# Side-chain changes in a minibinder against a Nocardia nucleoside deaminase

The target is a nucleoside deaminase from Nocardia.

Target sequence: MTPVTPAQELLDVAYEEALHGLAEGGIPIGAALFDADGTLLGRGRNRRVQSGDPSVHAETDAFRAAGRRRDYRRTTMVTTLSPCWYCSGLIRQFGIGSLIVGESQTFSGGHDWLADHGVAVTVLQDRRCVDLMTQFIAEHPALWYEDIGVADELEA

Starting binder sequence: NPKEEAIMRAVRRFMRLAAAILESYEENLKKAGGSEKARKEAFENFVKVMRVITRELMRRLAEQ

Every structure and every effect on binding described here comes from computation, not experiment.

## Design 1

Problem: Say whether Asn28→Arg with Asn45→Tyr raises the starting binder's predicted binding.

Solution: It doesn't; it lowers it. Binder Asn28 hydrogen-bonds to the backbone of target Ala23, and Asn45 to that of target Leu22 and Ala23. The variant cannot be placed reliably. Larger side chains may fit poorly here, but neither change can be blamed alone.

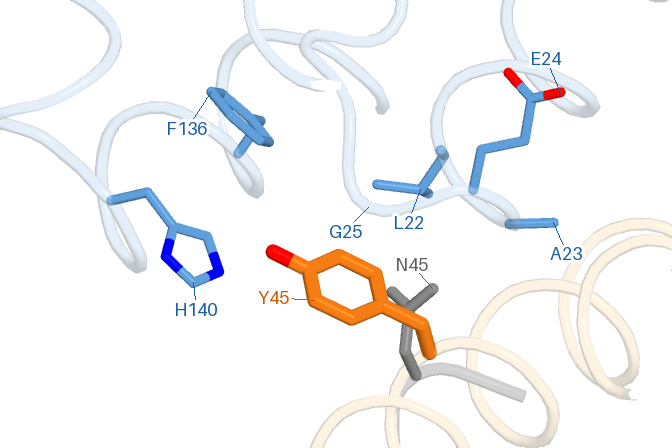
Asn45→Tyr, with the old side chain gray, the new one orange and target residues, including Leu22 and Ala23, blue. Dashes in these pictures mark polar contacts in a single prediction; the text follows the consensus of the predictions, so the two can differ.

## Design 2

Problem: Determine whether the Lys48→Arg variant retains, exceeds or falls short of the starting binder's predicted binding.

Solution: It retains it. Either side chain forms a salt bridge with target Glu139, suggesting that the shared positive charge is what matters. The starting design stays.

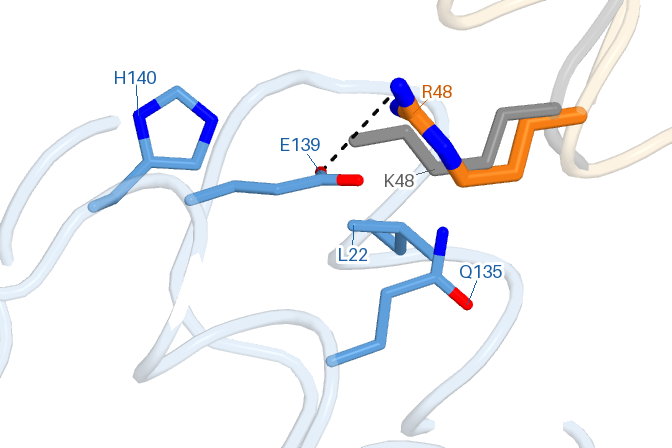
Lys48→Arg, with target Leu22 and Glu139.

## Design 3

Problem: Should we expect the Arg60→Glu variant to bind worse than the starting design?

Solution: No, it is predicted to bind far better. On the binder's second helix, Arg60 pairs with target Asp12 but sits near the positive target Arg128. Glu60 makes no lasting contact, so relief of repulsion is the likely benefit. Binder Lys48 and Val49 also gain packing against target Leu22 and Leu19, respectively, while binder Arg13 and Ser24 lose contacts. Glu60 is carried forward.

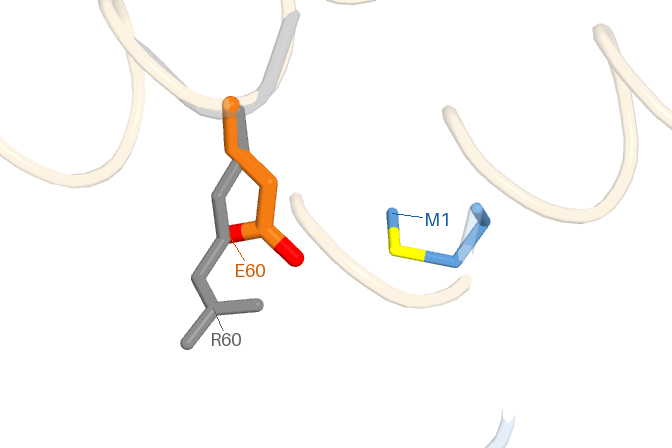
Arg60→Glu, with the old binder overlaid on the new pose and target Met1 drawn.

## Design 4

Problem: If the binder carries Glu56→Asp and Arg59→Tyr, does its modelled binding get stronger?

Solution: No, it stays about the same. Binder Asp56 still rests against target Arg128, adds a hydrogen bond to target Tyr15 and avoids the negative target Asp131. Tyr59 gives up a salt bridge to that aspartate but removes a like charge beside target Arg127, which it only grazes. These effects may cancel, and neither change is kept.

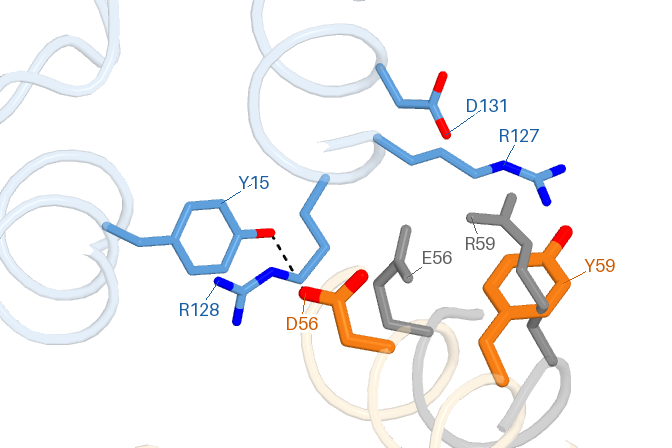
Glu56→Asp and Arg59→Tyr, with target Tyr15, Arg127, Arg128 and Asp131.

## Design 5

Problem: Do Ile21→Leu and Ile53→Pro give better predicted affinity than the best design so far has?

Solution: No, far poorer. The two isoleucines, one on each binder helix, pack against target Leu19, and the variant has no dependable pose. Proline probably disrupts the second helix, although the leucine's effect is not isolated.

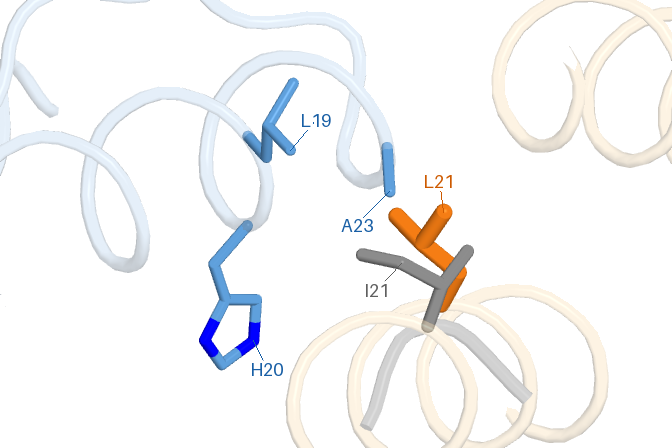
Ile21→Leu, with target Leu19, His20 and Ala23.

## Design 6

Problem: Consider Arg9→Phe with Val49→Met for the binder. Worth it?

Solution: Probably not; binding is predicted to fall sharply. Binder Arg9 has no persistent contact, whereas Val49 nestles against target Leu19, Leu22 and Ala23. Methionine may be too long for that spot, but with paired changes and an uncertain pose, the cause remains open.

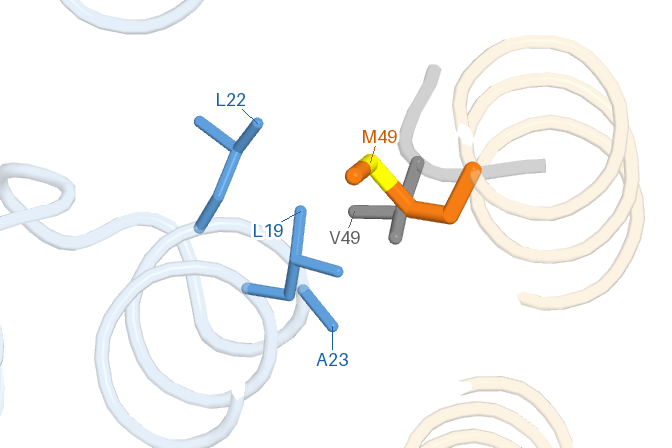
Val49→Met, with target Leu19, Leu22 and Ala23.

## Design 7

Problem: Say whether Glu56→Tyr raises predicted binding.

Solution: It doesn't; it lowers it greatly. Binder Tyr56 lies against target Arg128, as the glutamate does, and removes a like charge near target Asp131, so the contacts don't explain the loss. The ring may simply be too bulky.

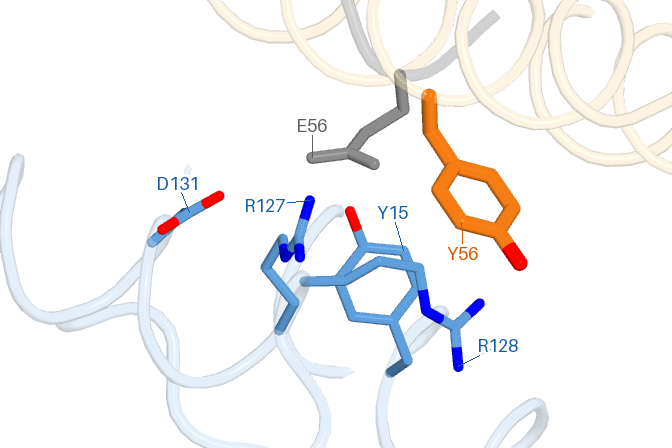
Glu56→Tyr, with target Tyr15, Arg128 and Asp131.

## Design 8

Problem: Determine whether the Leu17→Phe variant retains, exceeds or falls short of the computed binding of the best design so far.

Solution: It exceeds it by a wide margin. On the binder's first helix, Leu17 touches target Glu16 and Leu19. Phe17 keeps both and reaches target Asp12 and Tyr15, while binder Ala20 gains contact with target Glu16. The broad ring probably covers the target helix more fully. Phe17 is carried forward.

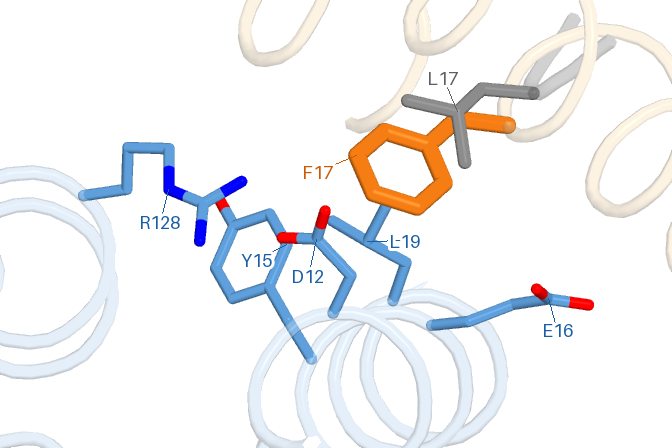
Leu17→Phe, with target Asp12, Tyr15, Glu16 and Leu19.

## Design 9

Problem: Should we expect the Ala20→His variant to bind worse than the best design so far?

Solution: Yes, it is predicted to bind far worse. Either residue meets target Glu16, and binder Ser24 even gains a hydrogen bond to target His20. The contacts leave the drop unexplained, though space at binder position 20 may be tight.

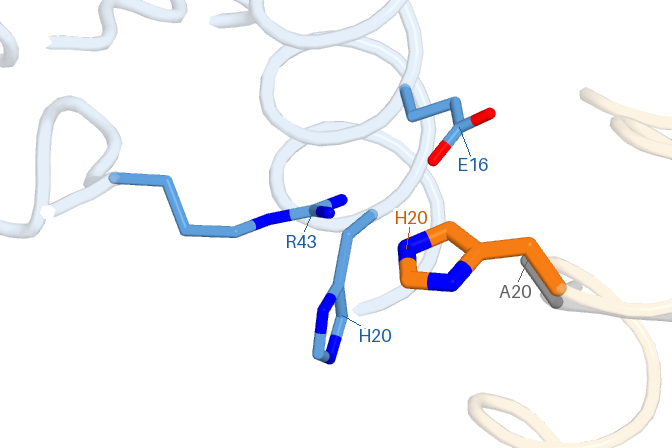
Ala20→His, with target Glu16, His20 and Arg43.

## Design 10

Problem: If the binder carries Arg55→His, does its predicted binding get stronger?

Solution: No, it stays about level. Binder Arg55 hydrogen-bonds to target Gln135, while His55 finds no regular partner, so that bond seems to contribute little. Arg55 stays.

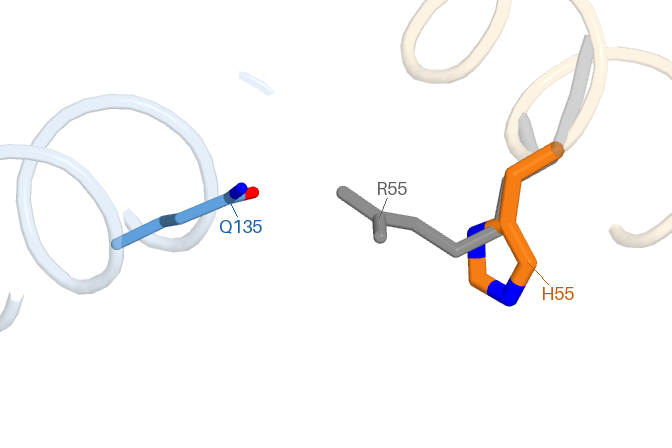
Arg55→His, with target Gln135.

## Design 11

Problem: Does Lys48→Phe give better modelled affinity than the best design so far has?

Solution: No, poorer. Binder Phe48 preserves the packing against target Leu22 but loses the salt bridge to target Glu139. Since arginine is tolerated here, the missing positive charge is the likely cause.

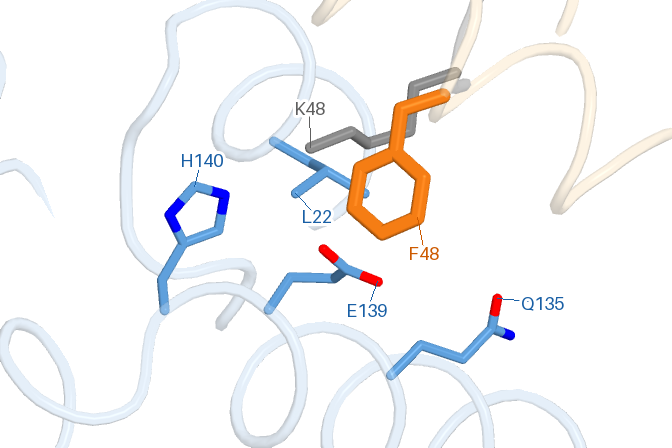
Lys48→Phe, with target Leu22 and Glu139.

## Design 12

Problem: Consider Asn28→Gln with Glu56→Asn. Worth it?

Solution: Not for binding; little difference is expected. Binder Gln28 trades the hydrogen bond to target Ala23's backbone for packing against target Glu24. Asn56, like Glu56 in the best design so far, hydrogen-bonds to target Tyr15 and touches target Arg128, suggesting that its charge is dispensable. Neither change is kept.

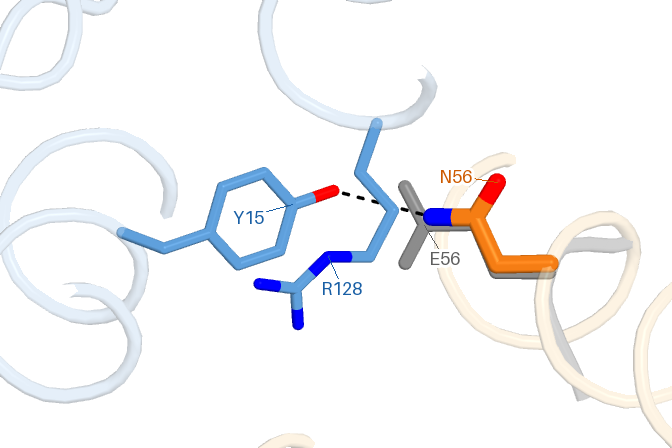
Glu56→Asn, with target Tyr15 and Arg128.

## Design 13

Problem: Say whether Arg9→His with Phe17→His raises computed binding.

Solution: It doesn't; it lowers it steeply. Neither residue at binder position 9 engages the target consistently. His17 still touches target Tyr15, Glu16 and Leu19 but loses Asp12. Its smaller, more polar ring is the likelier cause, though it is not tested alone.

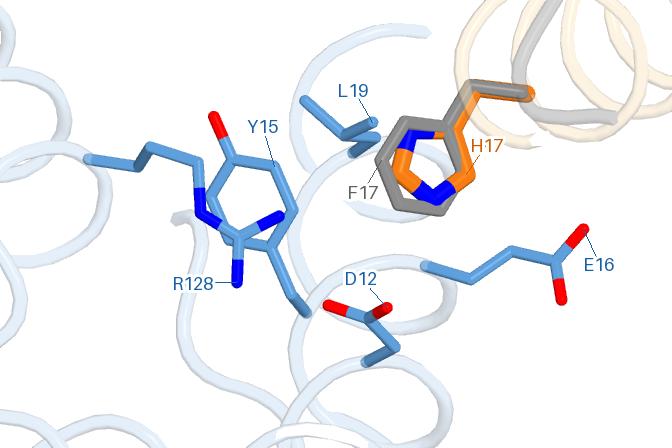
Phe17→His, with target Asp12, Tyr15, Glu16 and Leu19.

## Design 14

Problem: Determine whether the Phe17→Arg variant retains, exceeds or falls short of the predicted binding of the best design so far.

Solution: It falls far short. Binder Arg17 gains a salt bridge to target Glu16, but loses target Asp12 and Leu19 and approaches the positive target Arg128. Binder Ala20 and Ile21 lose packing too. An added ion pair apparently cannot replace the nonpolar ring.

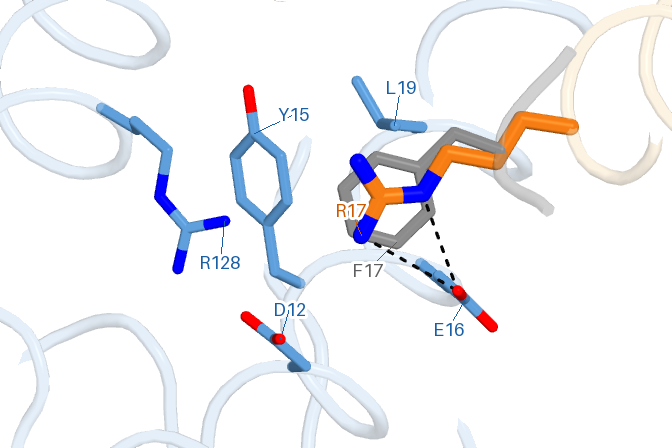
Phe17→Arg, with target Glu16, Leu19 and Arg128.

## Design 15

Problem: Should we expect Asn28→Met with Val49→Ala to weaken binding relative to the best design so far?

Solution: No, binding is predicted to improve. Binder Met28 leans on target Glu24 instead of bonding to target Ala23's backbone. Ala49 keeps target Leu22 and Ala23 but lets go of Leu19. Binder Ser24 and the backbone of Ala20 gain hydrogen bonds to target His20, perhaps because the helices settle closer. Neither change earns the credit alone, and both are carried forward.

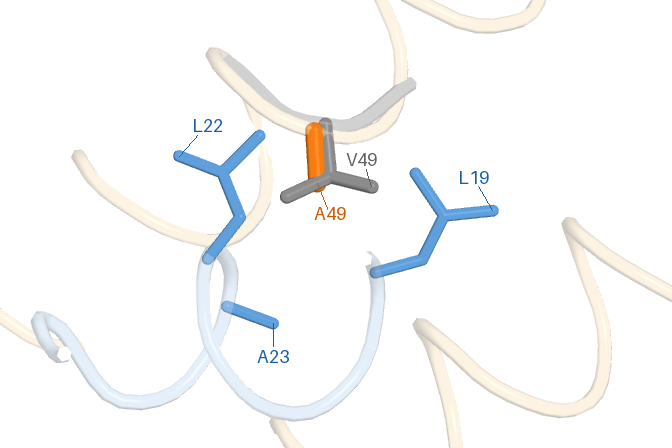
Val49→Ala, with target Leu19, Leu22 and Ala23.

## Design 16

Problem: If the binder carries Ser24→Thr and Glu56→Asn, does its modelled binding get stronger?

Solution: No, it is about unchanged. Binder Thr24 and Asn56 preserve the hydrogen bonds to target His20 and Tyr15, respectively. Thr24 adds packing against target Ala23 and Glu24, possibly offset as binder Ala20 loses target His20 and binder Ala49 loses target Ala23. Neither change is kept.

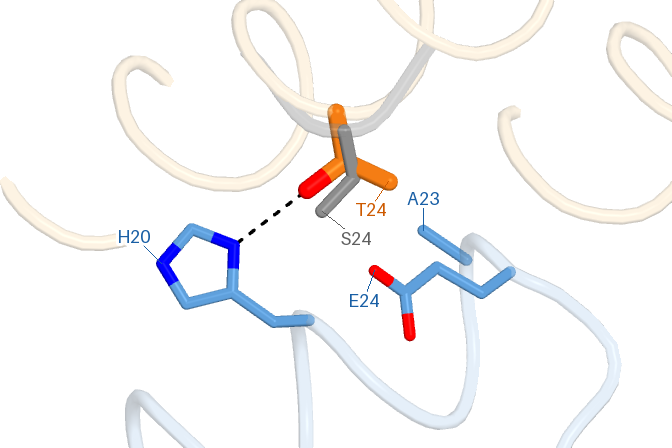
Ser24→Thr, with target His20, Ala23 and Glu24.

## What the predictions favor

Design 15 ranks best overall. It carries Leu17→Phe, Asn28→Met, Val49→Ala and Arg60→Glu, has a confidently modelled interface, and is predicted to bind far better than the start.

Final binder sequence: NPKEEAIMRAVRRFMRFAAAILESYEEMLKKAGGSEKARKEAFENFVKAMRVITRELMRELAEQ

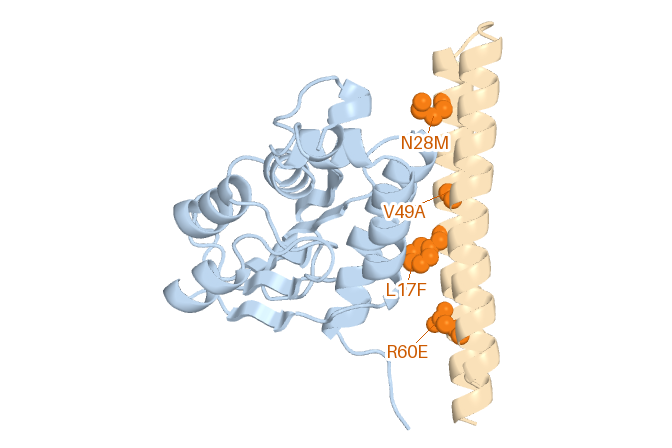
The final complex, with the target pale blue, the binder pale orange and side chains that differ from the start as orange spheres.

The predictions favor nonpolar cover for the target helix from Asp12 to Ala23. Phenylalanine is the best residue tried at binder position 17, and binder Ile21 and Ile53 join it around target Leu19. Alanine suits binder position 20, as does alanine at 49 when paired with methionine at 28.

Around that core, they favor a positive side chain at binder position 48 for target Glu139, a small hydroxyl side chain at 24 for target His20, and glutamate over arginine at 60. Binder position 56 appears to accept glutamate, aspartate or asparagine.

They argue against arginine, and probably histidine, at binder position 17, histidine at 20, phenylalanine at 48 and tyrosine at 56. Proline at 53 and larger residues at 45 and 49 are also suspect, although each appears only alongside another change.